Side-chain variants of a minibinder against a ketoreductase domain

The starting design is a 66-residue minibinder that lays a helix and a strand against a ketoreductase (KR) domain-containing protein from leotiomyceta. All structures and binding outcomes here are computed, and none comes from an assay.

Target: MAALFRFPGVAFITGAGGTGIGAAVAKGFARSGCSRIAITDINKKALQSTRDAILDINPNAQVTSRDGDVADDMFVDSLARDISKTFSRLDYAVNCAGILGNDLRSTEMDVSAFDKINNVNYKGTWLISRAAIAQMLRQEPLSEHPELRGAVVNIASQLGIVARPGASECLP

Starting design: SDDEAIEAIVDLVFALFDMARNAKDRLAPGITYEQVSLTVSIDDDGFAEAVVRDPNGRVVASKSNA

Folding the sequences together gives this model.
Amino acid sequence: MAALFRFPGVAFITGAGGTGIGAAVAKGFARSGCSRIAITDINKKALQSTRDAILDINPNAQVTSRDGDVADDMFVDSLARDISKTFSRLDYAVNCAGILGNDLRSTEMDVSAFDKINNVNYKGTWLISRAAIAQMLRQEPLSEHPELRGAVVNIASQLGIVARPGASECLP
Amino acid sequence: SDDEAIEAIVDLVFALFDMARNAKDRLAPGITYEQVSLTVSIDDDGFAEAVVRDPNGRVVASKSNA
Repeated sequence: MAALFRFPGVAFITGAGGTGIGAAVAKGFARSGCSRIAITDINKKALQSTRDAILDINPNAQVTSRDGDVADDMFVDSLARDISKTFSRLDYAVNCAGILGNDLRSTEMDVSAFDKINNVNYKGTWLISRAAIAQMLRQEPLSEHPELRGAVVNIASQLGIVARPGASECLP
Repeated sequence: SDDEAIEAIVDLVFALFDMARNAKDRLAPGITYEQVSLTVSIDDDGFAEAVVRDPNGRVVASKSNA
């Protein structure tokens, strides 16, 4: 009834592979009546599992899936083009991509692992948000949400925010 | 449980989309709702907070799983 039209637009979820928050969000859209869903994750097999779960929940859903690194600007541009070509719009974007560092024994974290966390947490979020907003600004609002051309939600963990030098710029 | 914690975070994400649709009346003049940031922050204890911020960083709406 009301749930059939709660999310009438196009959803896009990063970090959607596996069994974590991103996969749960993607499945939640399917349960809430969203029938057009784009997902991405760096792990191809984990992403396929989420795609299958979405279709089990909503067999009429149109799902696009692309594995890749959201910190790669060429990948993000290609992904945005695929979404635009397939759905012609984007309404709900959720950034769940990220690699959590090791535990608080931070003295063993090397610079390469730290750089990877920063690339996914900051650059990937920025690239995805920029691409999502660009599409949202080109489209007319849905009649169900006439005041809003779309929205981007970012999932942040305490570790990912605190572990980066200059964390004060990331805190509210 | 982990499943319950994830479900609560998912509920906050969907609440953020609802709050974003309703944030217009709380924005300063000249700021549009597509310029707001929507964040779910999760700490080590599983406490999560959903926050809508304007471009100046001011919180205009929030909700938590507590």

Along the binder's first helix, I9, V10, V13, F14 and F17 cover a largely hydrophobic target surface that includes F7, I21, V25, F29 and V94. Binder L38, V40 and I42 pair through their backbones with target N154, A156 and Q158, extending the target's sheet. Each variant is made from the best design so far and compared with it, and only improvements carry forward.

Variant 1. We change Y to L at position 33, a loop residue resting on target E147 and L148, and S to V at position 41, a strand residue grazing target A156. Once both mutations are made, the predicted interaction is greatly strengthened, and they are kept. The leucine retains the tyrosine's partners, while the valine packs against target Q158. Valine's preference for strands may help, though either mutation could contribute.

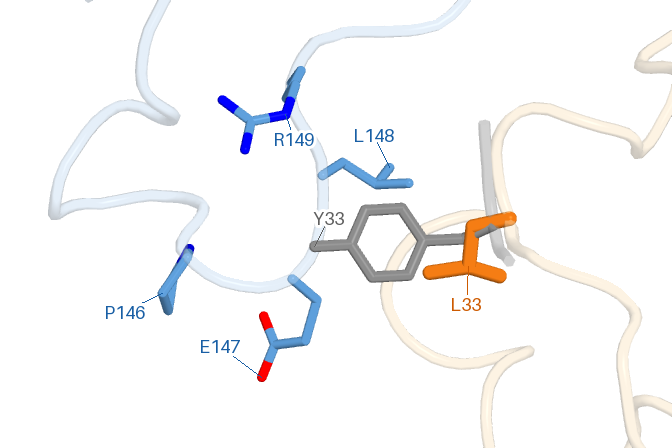
Y to L at position 33, with the old side chain gray, the new one orange, and target P146, E147, L148 and R149 blue. These views use one predicted model apiece and draw its polar contacts as dashes; the text follows the consensus of the predictions, so the two can differ.

Variant 2. This pairs F to Y at position 17 with R to K at position 21. The phenylalanine sits among target F7, F29, Y92, V94, A151 and V153, and the arginine lies against target H145 and L148. There is reason to expect much weaker binding. No reliable pose emerges. Burying a hydroxyl in a greasy pocket is a plausible cost, but the lysine may share the blame.

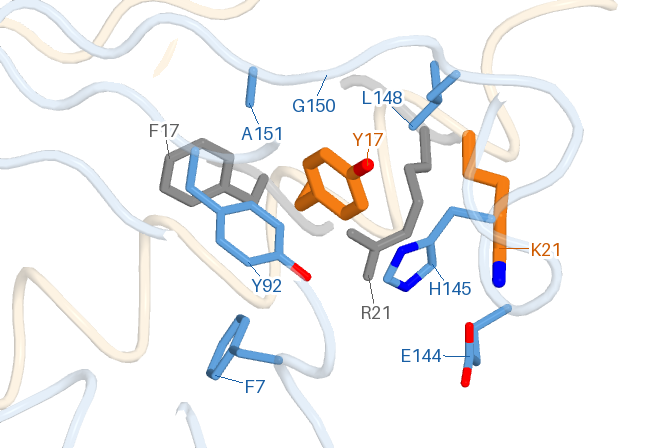
F to Y at position 17 and R to K at position 21, near target F7, Y92, H145 and L148.

Variant 3. T to S at position 39 alters a strand residue that only brushes target N154 and A156. With serine, the binder is predicted to hold the target less firmly. Only the light touch on N154 remains. So little contact is involved that threonine's greater strand preference may be what matters.

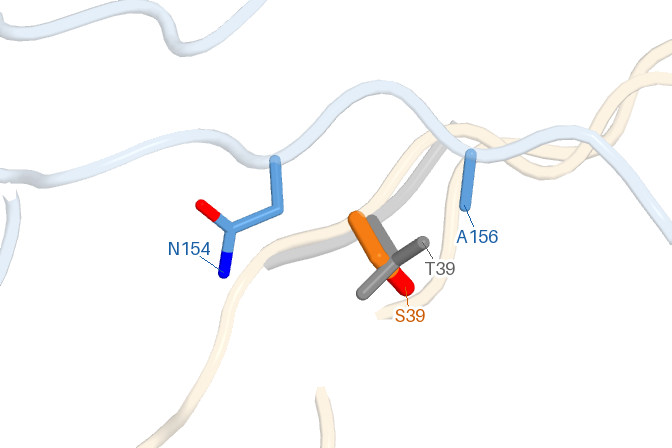
T to S at position 39, beside target N154 and A156.

Variant 4. V to R at position 13 comes with V to L at position 40. The first valine contacts target V25 and V94, and the second rests on target I155 within the paired strand. The predicted outcome is a large loss of binding. The binder has no dependable placement, probably because a long, charged side chain enters a hydrophobic site, although the leucine's effect is not isolated.

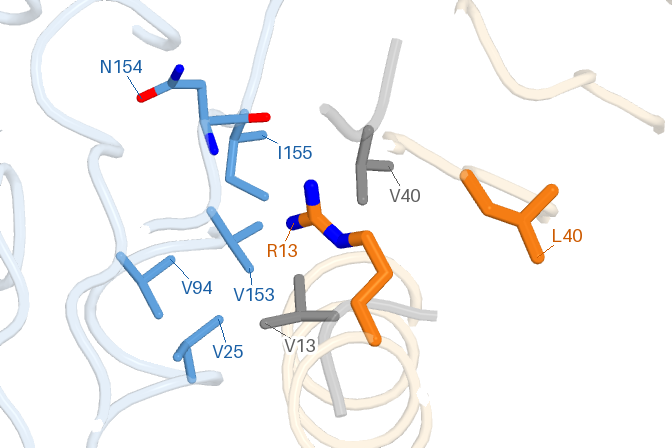
V to R at position 13 and V to L at position 40, overlaid on the earlier pose near target V25, V94 and I155.

Variant 5. T to S at position 39, lightly touching target N154 and A156, is joined by V to A at position 41, which leans on target Q158. Once these are made, the modelled interaction is undermined. The alanine loses that packing, although binder E34 gains a salt bridge to target R149. Both mutations remove beta-branching, which may loosen the strand.

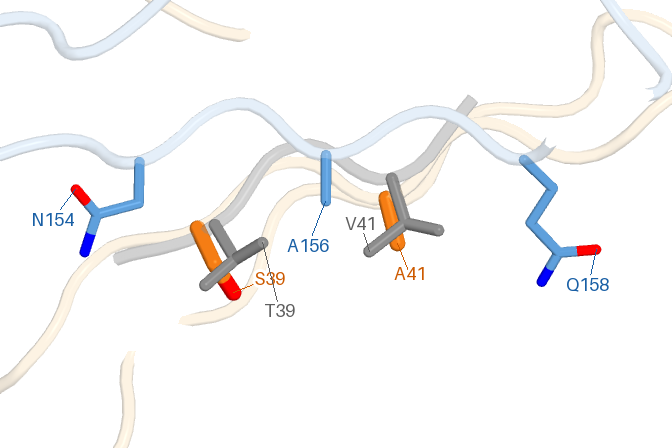
V to A at position 41 and T to S at position 39, with target N154, A156 and Q158.

Variant 6. F to W at position 14 enlarges a helix residue lying against target F7, G28 and F29. We can expect this to make binding far weaker. No convincing pose is found. The space over the target's glycine probably fits a phenyl ring but not the larger indole.

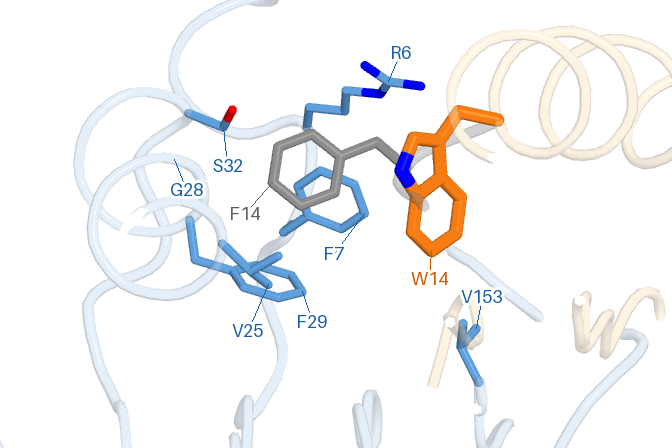
F to W at position 14, overlaid on the earlier pose among target F7, G28 and F29.

Variant 7. We make V to K at position 13, facing target V25 and V94, and T to V at position 39, skimming target N154 and A156. With these, the binder is predicted to hold far less firmly. Its placement is uncertain. Valine should suit a strand, so buried charge at position 13 is again the likelier cause.

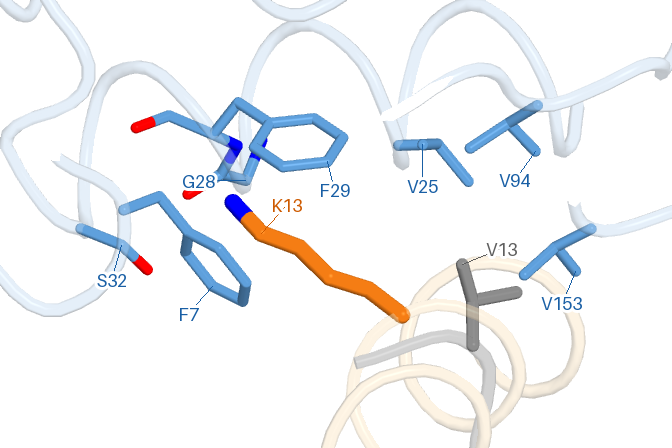
V to K at position 13, overlaid on the earlier pose near target V25, V94 and V153.

Variant 8. L to A at position 16 trims a helix residue touching target V153, and E to D at position 34 shortens a loop residue grazing target L137 and R149. The computed outcome is a gain in binding, and both carry forward. The alanine scarcely reaches V153, and the aspartate has no steady partner. Elsewhere, binder E7 and K24 gain salt bridges to target R31 and E147, respectively, so the benefit may come from a small reseating of the helix.

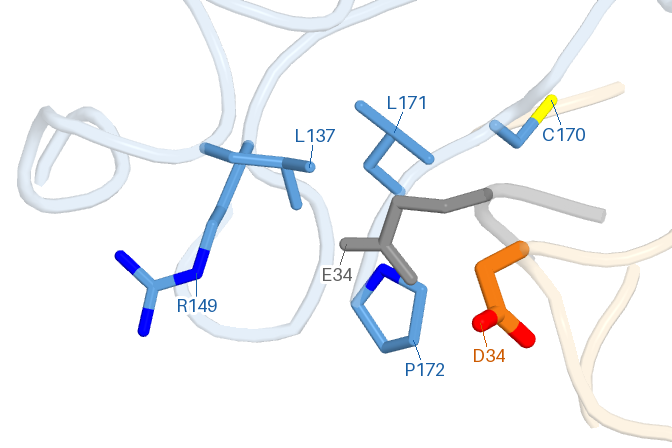
E to D at position 34, with target L137, R149 and L171.

Variant 9. R to T at position 21 accompanies D to W at position 34. The arginine hydrogen-bonds to target H145 and contacts target L148, while the aspartate has no lasting contact. Once both are replaced, the predicted interaction is severely undermined. There is no trustworthy pose to inspect. Losing the arginine's reach could explain it, as could the added bulk in the loop.

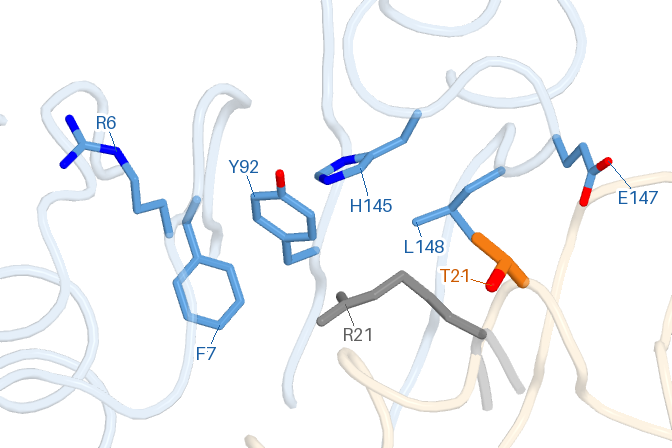
R to T at position 21, near target R6, H145 and L148.

Variant 10. V to L at position 36 changes a loop residue that just reaches target E169. There is reason to expect stronger binding, and this becomes the best design so far. The leucine has no persistent target contact, though binder R21 gains a hydrogen bond to the backbone of target R6. The effect is presumably indirect.

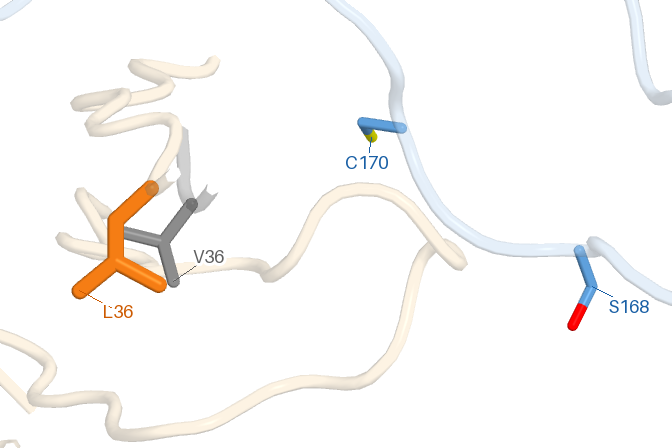
V to L at position 36, with target S168 and C170.

Variant 11. We combine L to V at position 38, packed against target V153, with V to S at position 41, now only brushing target A156. With this pair, the modelled binder holds the target less firmly. Binder V38 keeps the leucine's contacts and adds backbone pairing with target V152, and the serine still brushes A156. These contacts do not explain the loss, though serine may support the strand less well.

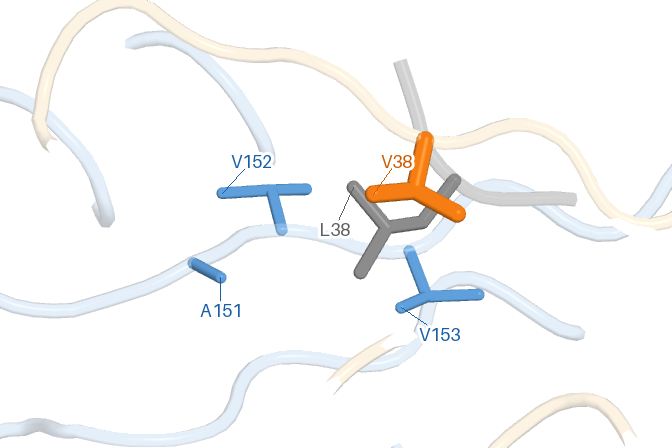
L to V at position 38, against target A151, V152 and V153.

Variant 12. E to V at position 7 replaces the helix residue that forms a salt bridge with target R31. The predicted outcome is no real change in binding, so the glutamate stays. The valine finds no regular partner, while binder V41 and D44 pick up packing on target Q158 and L159. The bridge seems dispensable, or else is compensated.

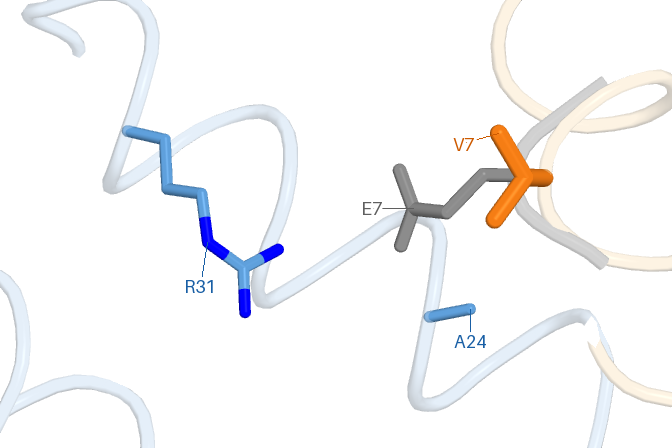
E to V at position 7, near target A24 and R31.

Variant 13. T to Y at position 39, grazing target N154 and A156, comes with R to K at position 53, a second-strand residue without steady target contact. Once these are made, the computed interaction is preserved, and neither is kept. The tyrosine packs against N154, and the lysine remains unengaged. Tyrosine, like threonine, is comfortable in strands, which may explain the tolerance.

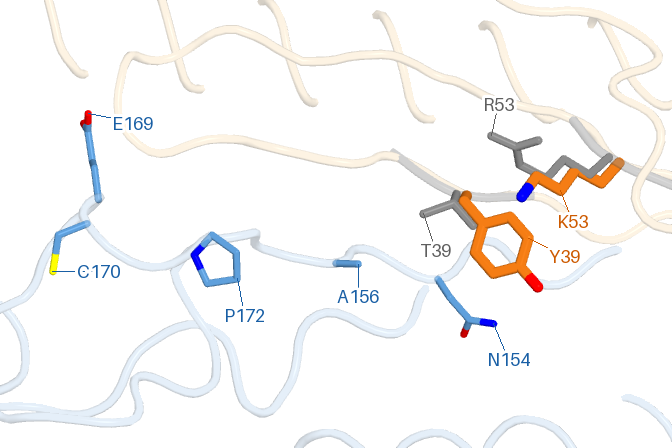
T to Y at position 39 and R to K at position 53, with target N154, A156 and P172.

Variant 14. We change L to Y at position 38, resting on target V153, and D to S at position 44, a loop residue just touching target Q158. Binding is expected to be much weaker. Yet the tyrosine contacts target A151, V152 and V153 with backbone pairing intact, and the serine grazes target L159. Crowding or a buried hydroxyl is possible, but the contacts alone give no explanation.

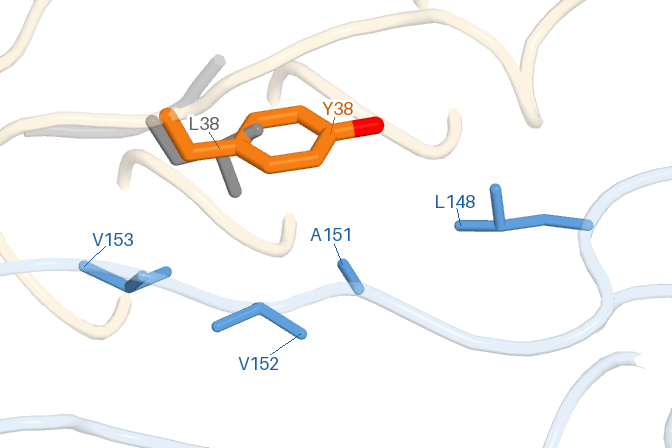
L to Y at position 38, among target L148, A151, V152 and V153.

Variant 15. D to L at position 43 swaps a strand residue lying against target Q158. With leucine, the binder is predicted to hold about as firmly, and the aspartate stays. The leucine makes no consistent target contact, suggesting that this side chain contributes little.

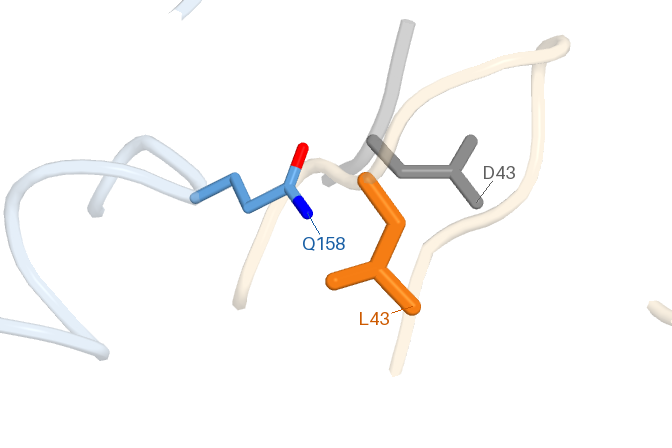
D to L at position 43, beside target Q158.

Variant 16. A to D at position 15, on the fringe of target R6, is paired with T to S at position 39, brushing target N154 and A156. The modelled outcome is essentially unchanged binding, and neither carries forward. The aspartate forms a salt bridge with target R6, binder R21 loses its hydrogen bond there, and the serine makes only glancing contacts. The bridge may offset the serine's earlier cost.

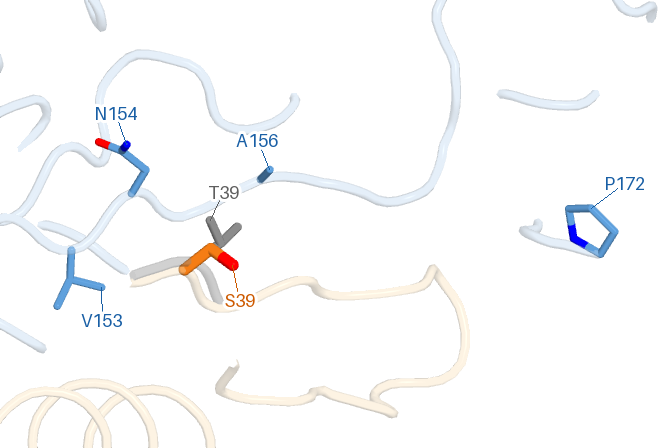
T to S at position 39, with target V153, N154 and A156.

Variant 17. We make L to P at position 33, against target E147 and L148, and V to I at position 40, against target I155. Once both are in, the predicted interaction stays level with the best design so far, which stands. The proline keeps the same partners, and the isoleucine also reaches target V153, while binder R21 loses its hydrogen bond to target H145. Isoleucine probably fits because it remains hydrophobic and beta-branched.

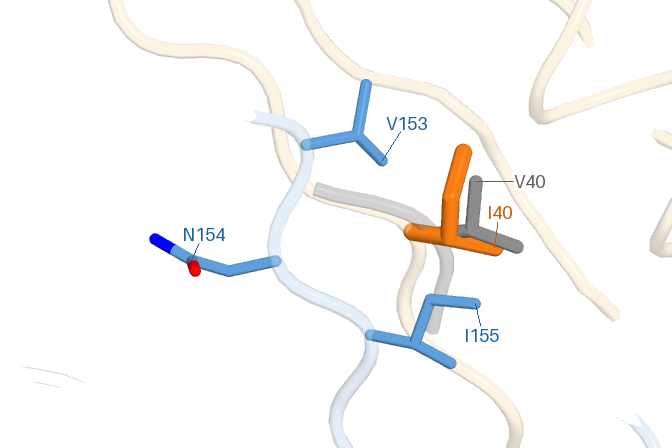
V to I at position 40, beside target V153, N154 and I155.

Variant 18. K to R at position 24, salt-bridged to target E147, accompanies I to L at position 42, in contact with target I155. We can expect binding to be neither stronger nor weaker, so neither is adopted. The salt bridge, packing and backbone pairing all persist, as seems natural for such conservative mutations.

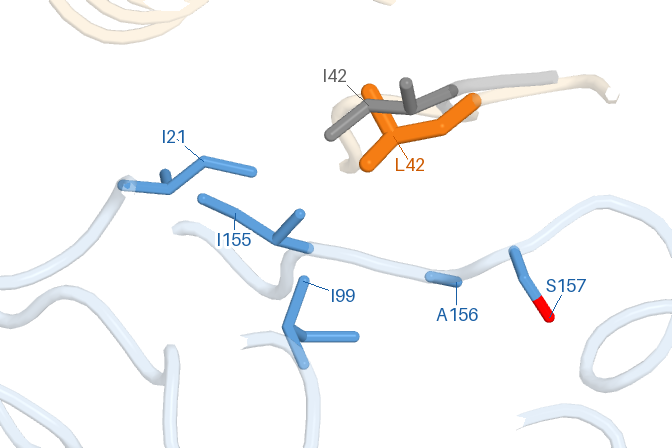
I to L at position 42, near target I21, I155 and A156.

Variant 19. A to K at position 20 lengthens a helix residue that scarcely reaches target L148, and L to K at position 33 replaces the loop residue on target E147 and L148. With both, the binder is predicted to hold more firmly, and they are kept. Binder K20 packs against target L148 and A151 and hydrogen-bonds to the backbone of target G150, while binder K33 touches only lightly. Binder D34 and Q35 now engage target L171 and P172, and binder K24 releases target E147. The gain may come from K20's reach, the loop's new contacts or both.

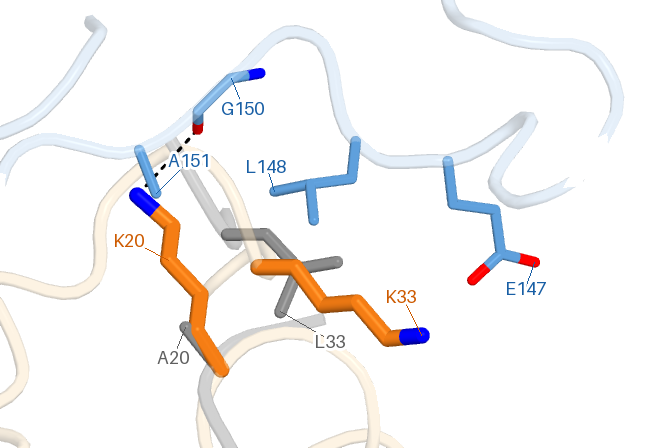
A to K at position 20 and L to K at position 33, with target E147, L148, G150 and A151.

Variant 19 is the best overall, with a confidently modelled interface and far better predicted binding than the start. It differs from the starting design in carrying A16, K20, K33, D34, L36 and V41.

Final design: SDDEAIEAIVDLVFAAFDMKRNAKDRLAPGITKDQLSLTVVIDDDGFAEAVVRDPNGRVVASKSNA

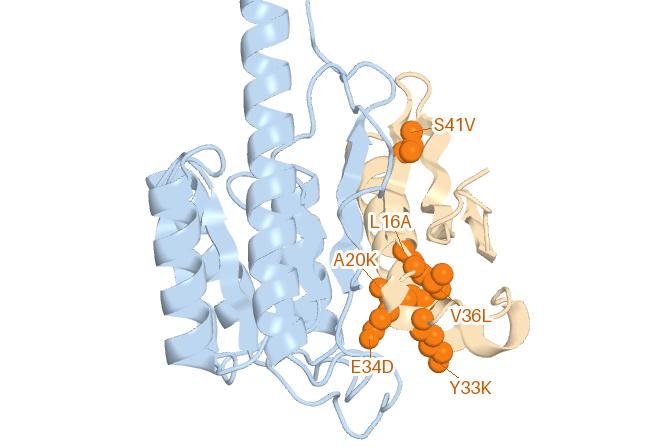
The final complex, with the target pale blue, the binder pale orange and side chains that differ from the start as orange spheres.

For this target, the predictions favor a hydrophobic helix face beside a strand that extends the target's sheet. On the binder's helix, I6, I9 and V10 lead into a core with a small nonpolar residue at position 13 and phenylalanines at 14 and 17. On its strand, positions 38, 40 and 42 supply backbone pairing and aliphatic packing, with leucine preferred at 38 and strand-forming residues at 39 and 41. At the rim, the favored design has long, basic side chains at 20 and 21 that both pack and hydrogen-bond, with D34 and L36 in the loop. Positions 7, 33 and 43 allow more freedom.

The predictions argue against tryptophan at 14 and, less strongly, serine at 39. On the evidence of paired mutations only, they also disfavor positive charge at 13, tyrosine at 17 or 38, replacing the arginine at 21, and alanine or serine at 41.